# Nanobody variants against an MPN domain-containing protein

The nanobody covers a patch on an MPN domain-containing protein where a proline-bearing loop runs into a helix, beside a short strand and the tail of the chain. Every structure and binding outcome here is a computational prediction, and none has been measured.

Target sequence: MVLFLTGEGLFLAEDTHVGTRQSTCELPLRRTVRRAFDLDARRLVLAHNHPSGDPTPSADDIQSTRTFRQVMAALEFNLDDHFVVARGGIFSMSDNGLI

Starting binder sequence: QVQLVESGGALVQPGGSLRLSCAASGFNSRTLIERWYRQAPGKEREWVAGISPDGSFSSYEDSVEGRFTISRDDARNTVYLQMNSLKPEDTAVYYCTKLVRSRDTGEWYEYWGQGTQVTVSS

The two are predicted to dock like this:
């Protein structure tokens, strides 16, 4: 899930990624960037689920998020947070100093 | 070199208690996410519990919530799993895991211990 916001934090849109696990990061990134420009968004929030019940991020989750943030920052978008949602709880990467 | 050593696994009767320990050495990072996983014979490894770097967030798999408690002792660089009201279905090899950021590469890595056997005999 990607949440698109104004600079003031007002909701613009939500994109839910349905049924596709991409083996390449470029497709979700390119579509997300295109969407952010189309909406004139300034701030983004990410969220994804862990079916295992483990709300803590994997190493891959953290590295992918940091890369995404770098690309967004270069294009003058802000990634506010990335939440991991599971039966065990909700984990904020920003609150835990991971991004 | 990074090492994780679990201890405290034993044979125990149903209703009994055990405390597992995970001692860590060789880590040169301040940010650690710590978890316990378990694997019963012939089954996939499953998540049991996790704790955040500052200890403010802890979470449990549904079947162990209320019976198991994860905790950390940062001074000793050790994580514990207190297991109460043990049941035969808790029989498994228990692994501690740590998610650590490498100072050398800036990348995140998962480290796993060798495991400690917990057996609850009916």

Residues are numbered sequentially along each chain. The target's loop spans G53 to S58, its helix presents A59, I62, Q63 and R66, its strand runs from G89 to F91, and its tail carries L98. Each round makes one replacement in the template, the best design so far, within one of the binder's three variable loops (CDRs).

## Round 1: G106T

Binder G106, in CDR3, has no steady contact with the target. What G106T does to predicted binding is weaken it. The variant has no reliable bound structure. Glycine allows backbone shapes that threonine resists, so the loop may need that freedom.

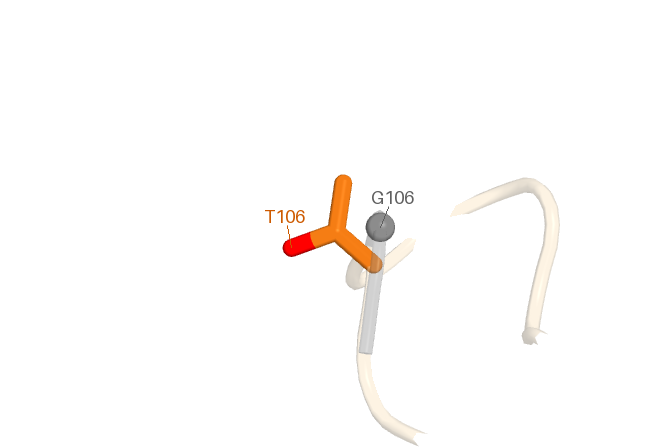
G106T, with the old residue gray and the new one orange; target residues, blue in these close-ups, are too distant to be drawn. Throughout, dashed lines are the polar contacts of just the one model drawn; the discussion ignores those that don't recur across predictions.

## Round 2: R35Q

Binder R35, in CDR1, forms a salt bridge with target D54 and hydrogen bonds with T56 and the backbone of P57. Put simply, R35Q is expected to make the binder stick less tightly. The new contacts are uncertain, but glutamine is shorter and neutral, so losing the salt bridge is a likely cost.

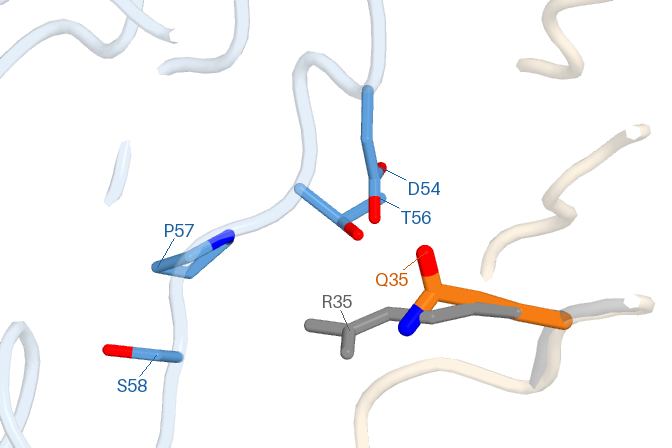
R35Q laid onto the template's pose, with target D54, T56, P57 and S58.

## Round 3: S59L

Binder S59, in CDR2, rests against target G88. The S59L variant is predicted to engage the target less strongly than the template does. It cannot be placed with confidence. A target glycine lets the binder come close to the backbone, which may leave too little room for leucine.

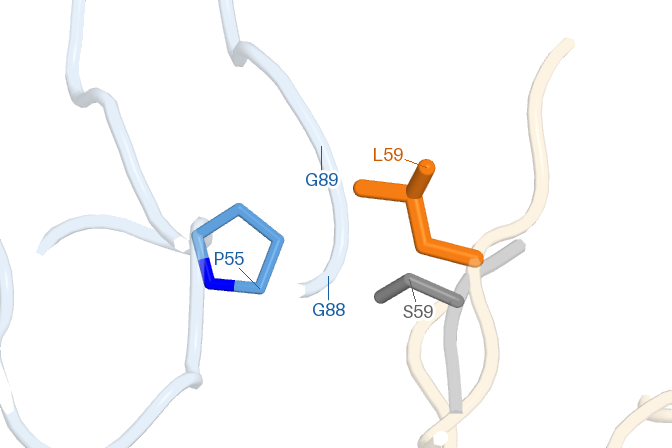
S59L with target P55, G88 and G89.

## Round 4: I33F

Binder I33, in CDR1, lies against target T56 and P57. The computed effect of I33F is to weaken binding. Where the ring would settle is unclear. Phenylalanine keeps the position hydrophobic, so its greater size and flat shape are the likelier problems.

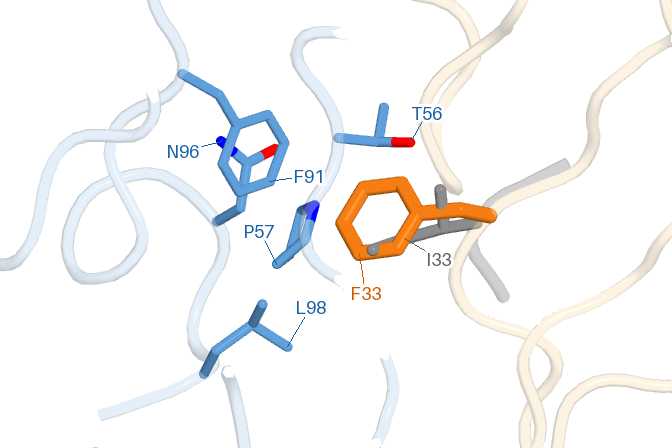
I33F with target T56, P57, F91, N96 and L98.

## Round 5: S59I

Isoleucine replaces binder S59, the serine touching target G88. Put simply, S59I loosens the binder's predicted hold. No dependable complex emerges. Isoleucine branches nearer the backbone than leucine, yet both lose ground, which suggests that bulk matters wherever the branch falls.

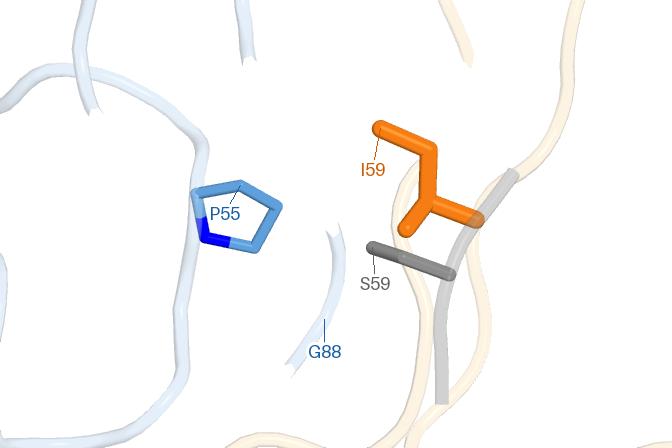
S59I with target P55 and G88.

## Round 6: L99V

Binder L99, in CDR3, contacts target S58, A59 and I62 at the start of the helix. The L99V variant is modelled to engage the target more strongly than the template, and takes its place.

V99 touches only target A59, while binder L32 gains a contact with target L98. The shorter side chain may let the binder settle closer elsewhere, outweighing the local packing it gives up.

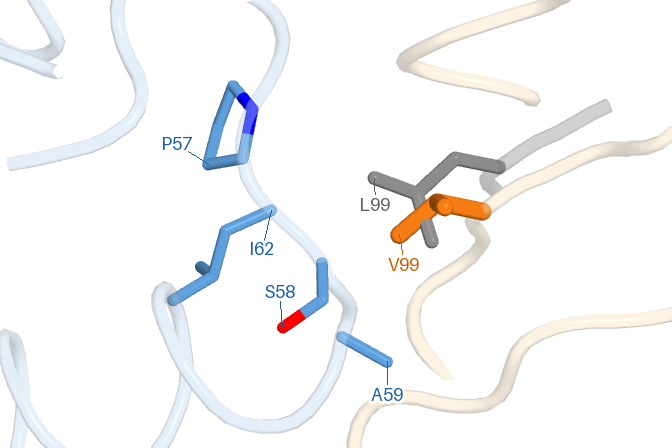
L99V with target P57, S58, A59 and I62.

## Round 7: S59R

On the template carrying V99, arginine replaces binder S59 opposite target G88. What S59R does to predicted binding is weaken it greatly. Its contacts cannot be assigned. Crowding would fit all the larger residues tried here, and repulsion from nearby target R87 may add to it.

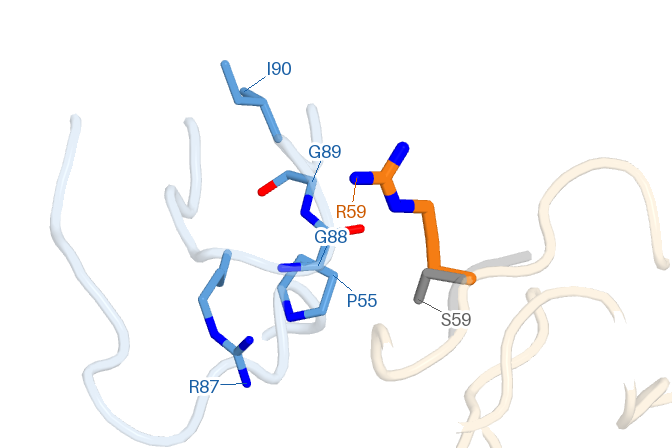
S59R laid onto the template's pose, with target P55, R87, G88, G89 and I90.

## Round 8: E110K

Binder E110, in CDR3, only grazes target S58 and A59. Put simply, E110K is predicted to make the binder stick far less tightly. No trustworthy arrangement results. The start of a helix carries a partial positive charge, which may suit glutamate and disfavor lysine.

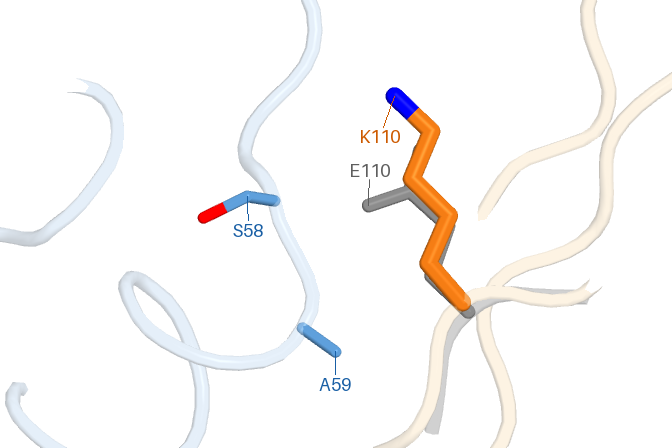
E110K laid onto the template's pose, with target S58 and A59.

## Round 9: V99Q

Binder V99 sits against target A59. The V99Q variant is computed to engage the target much less strongly than the template does. Its placement is unresolved. Glutamine restores length and adds a polar amide, probably a poor match for the methyl group of alanine.

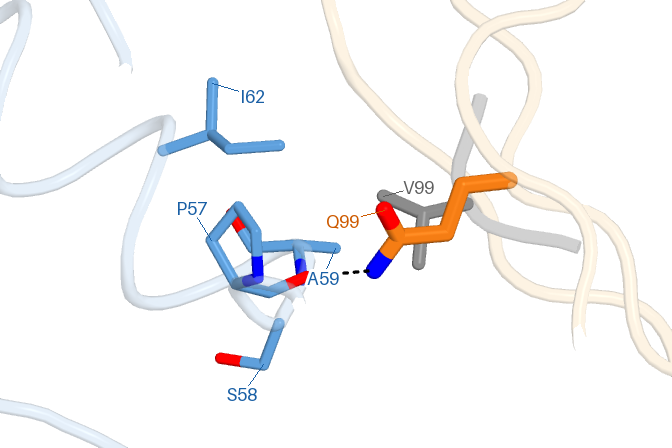
V99Q with target P57, S58, A59 and I62.

## Round 10: F57Y

Binder F57, in CDR2, packs against target P55 and F91. What F57Y does to modelled binding is weaken it sharply. There is no reliable complex to inspect. Tyrosine adds only a hydroxyl, so the ring's tip may lack either the space or a hydrogen-bond partner for it.

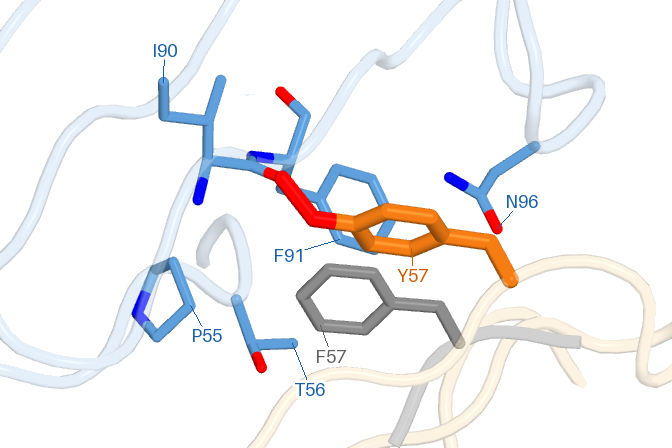
F57Y with target P55, T56, I90, F91 and N96.

## Round 11: V99D

Aspartate replaces binder V99, which touches target A59. In short, V99D makes the expected grip far looser. The new contacts are unknown. Aspartate is close to valine in size, so the likely penalty is burying a charge against a nonpolar surface.

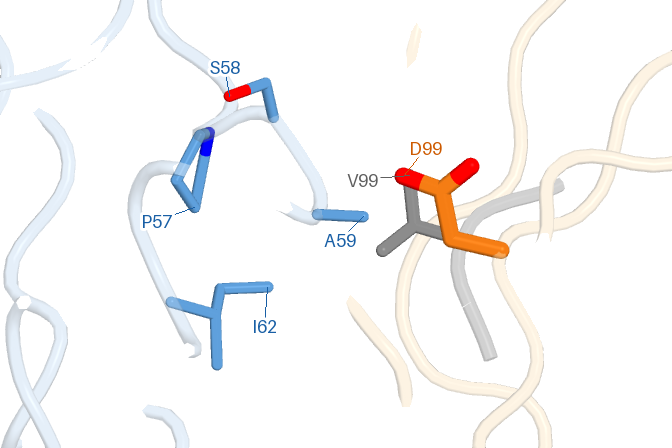
V99D with target P57, S58, A59 and I62.

## Round 12: E110V

Valine replaces binder E110, at the fringe of target S58 and A59. The E110V variant is predicted to engage the target far more weakly than the template. It finds no convincing placement. With both a neutral and a positive residue faring badly, glutamate itself seems valuable, although its light contacts do not explain so large a loss.

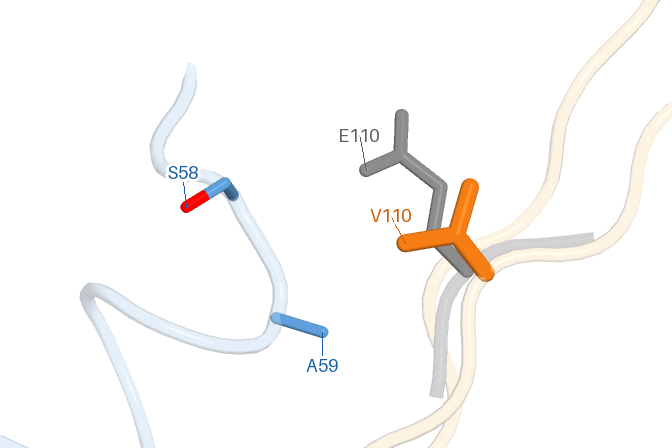
E110V laid onto the template's pose, with target S58 and A59.

## Round 13: R35S

In this template, binder R35 pairs with target D54 and hydrogen bonds to the T56 side chain and the backbones of T56 and P57. What R35S does to computed binding is weaken it severely. The bound geometry is uncertain. Like glutamine, serine lacks the charge and reach that this network probably requires.

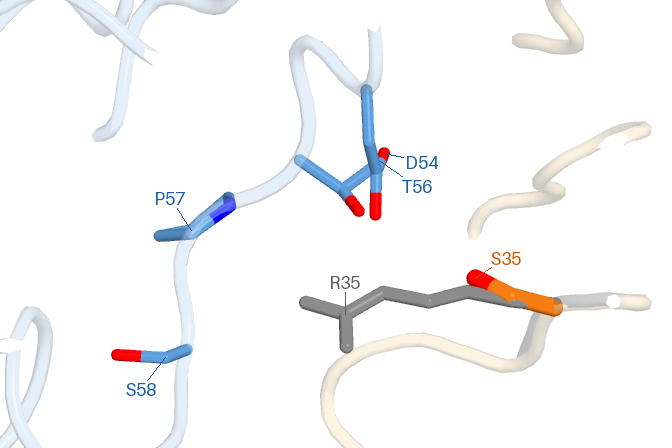
R35S laid onto the template's pose, with target D54, T56, P57 and S58.

## Round 14: I33Q

Binder I33 leans on target T56 and P57. Put simply, I33Q is expected to make the binder hold less tightly. Its new contacts cannot be read reliably. Taken with I33F, this suggests that the site prefers a side chain both nonpolar and moderate in size.

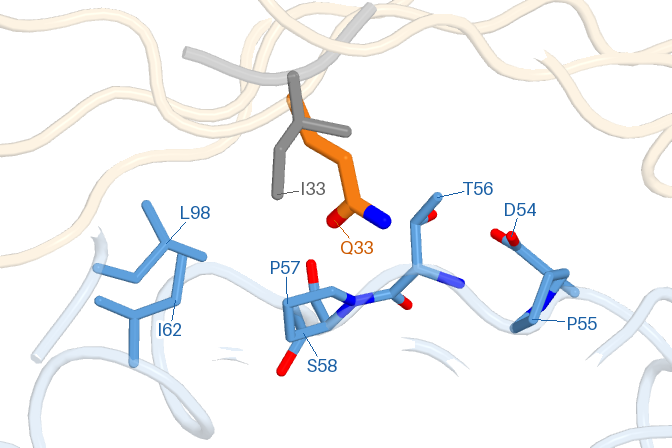
I33Q laid onto the template's pose, with target D54 to S58, I62 and L98.

## Round 15: V99P

Proline replaces binder V99 beside target A59. The V99P variant is predicted to engage the target about as strongly as the template, which keeps valine.

P99 touches target A59 and I62, and binder F57, E107 and E110 gain packing with target G89, Q63 and A59, respectively. However, binder Y37 and W47 lose their hydrogen bonds to target D54, and W47 leaves target G88. Compact, nonpolar proline seems to fit locally, while the gains and losses elsewhere may cancel.

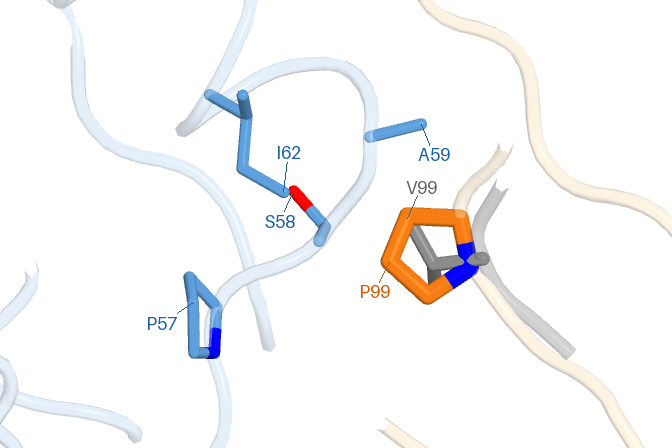
V99P with target P57, S58, A59 and I62.

## Round 16: S59G

This replacement removes the side chain of binder S59, which meets target G88. What S59G does to predicted binding is leave it about as is, and the template keeps serine.

G59 only brushes target G88, while binder F57 gains contact with target T56. Since leucine, isoleucine and arginine all do worse, smallness appears to be the main requirement.

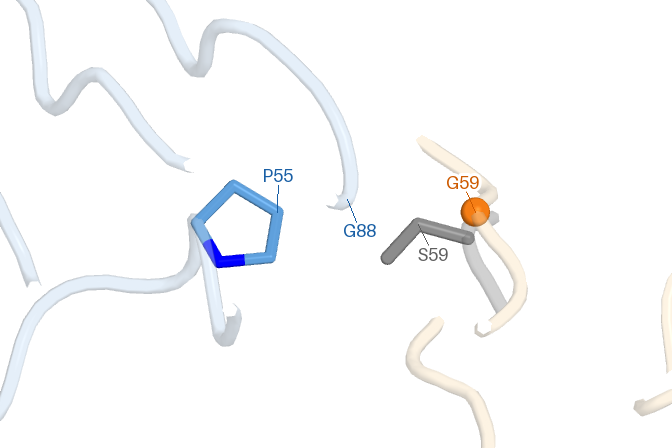
S59G with target P55 and G88.

## Round 17: W108E

Binder W108, in CDR3, spreads across target A59, I62, Q63, R66 and L98. Put simply, W108E is modelled to make the binder stick less tightly. The variant has no well-defined bound position. Glutamate presumably gives up the broad ring contact without gaining enough in return.

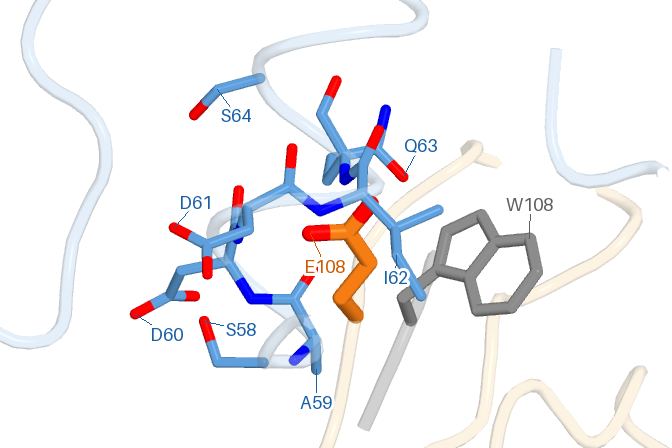
W108E laid onto the template's pose, with target S58 to S64.

## Round 18: S58I

Binder S58, in CDR2, makes no lasting contact with the target. The S58I variant is predicted to engage the target more strongly than the template, so I58 is carried forward with V99.

I58 has no steady target contact either, but neighboring binder S59 gains a hydrogen bond to the backbone of target G88. The benefit is probably indirect, with the branched side chain perhaps steadying the backbone that positions the serine.

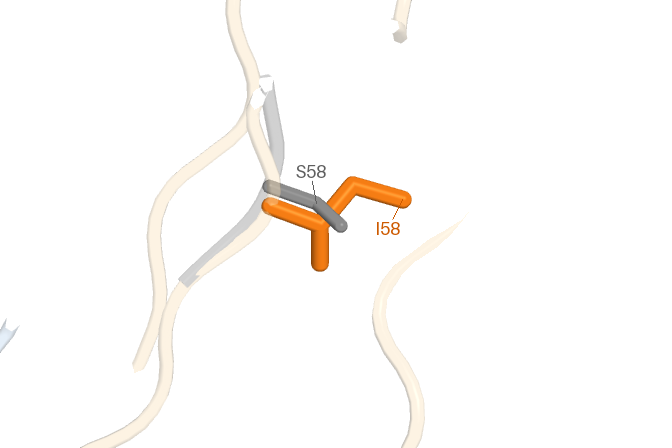
S58I, with no target residue close enough to be drawn.

## Round 19: W108D

Aspartate replaces binder W108, whose ring covers target A59, I62, Q63, R66 and L98. What W108D does to predicted binding is strengthen it, and the replacement joins the template.

D108 forms a salt bridge with target R66 and a backbone hydrogen bond to Q63. Binder R30 and R101 gain hydrogen bonds to the backbones of target G97 and L98, respectively. R101 also packs against target R66, while binder F57 loses touch with target I90.

These polar contacts seem to repay the lost ring. Charge alone is an unlikely explanation, given W108E. The shorter aspartate may place its carboxylate better, though the glutamate variant lacks I58, so the comparison is imperfect.

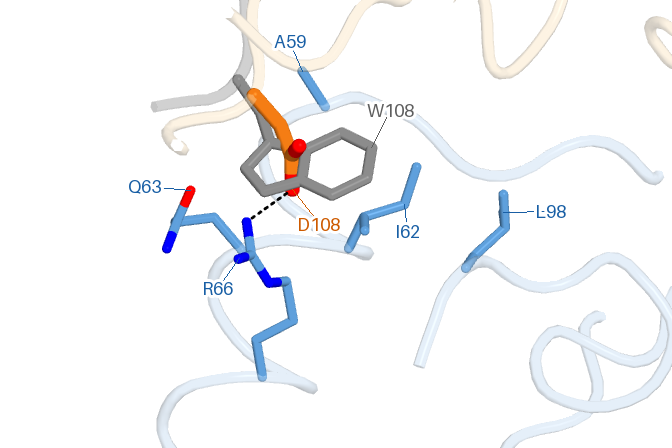
W108D with target A59, I62, Q63, R66 and L98.

## What this target wants from a binder

The best design is S58I+L99V+W108D. Its predicted binding is far better than that of the start, and its interface is modelled with moderate confidence.

Final binder sequence: QVQLVESGGALVQPGGSLRLSCAASGFNSRTLIERWYRQAPGKEREWVAGISPDGSFISYEDSVEGRFTISRDDARNTVYLQMNSLKPEDTAVYYCTKVVRSRDTGEDYEYWGQGTQVTVSS

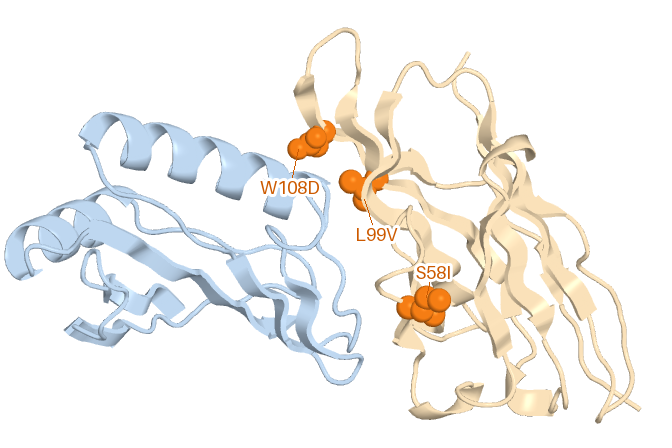
The whole final complex, with the target pale blue, the binder pale orange and the side chains that differ from the start as orange spheres.

Along the target's loop and strand, the predictions favor binder R35 to pair with target D54, a medium-sized aliphatic residue at 33, and phenylalanine at 57 against target P55 and F91. Binder framework residues Y37 and W47 also hydrogen bond to D54, though neither is varied here. Binder position 59 does best when small, with isoleucine beside it at 58.

Along the helix, they favor a compact nonpolar residue at binder position 99, glycine at 106, aspartate at 108 to meet target R66, and glutamate at 110. In the final model, binder G106 bonds through its backbone to target R66, and E110 to the backbone of target A59.

The predictions argue against bulk at binder position 59, a large ring at 33, added polarity at 33, 57 or 99, glutamate at 108, and removing the charge at 35 or 110.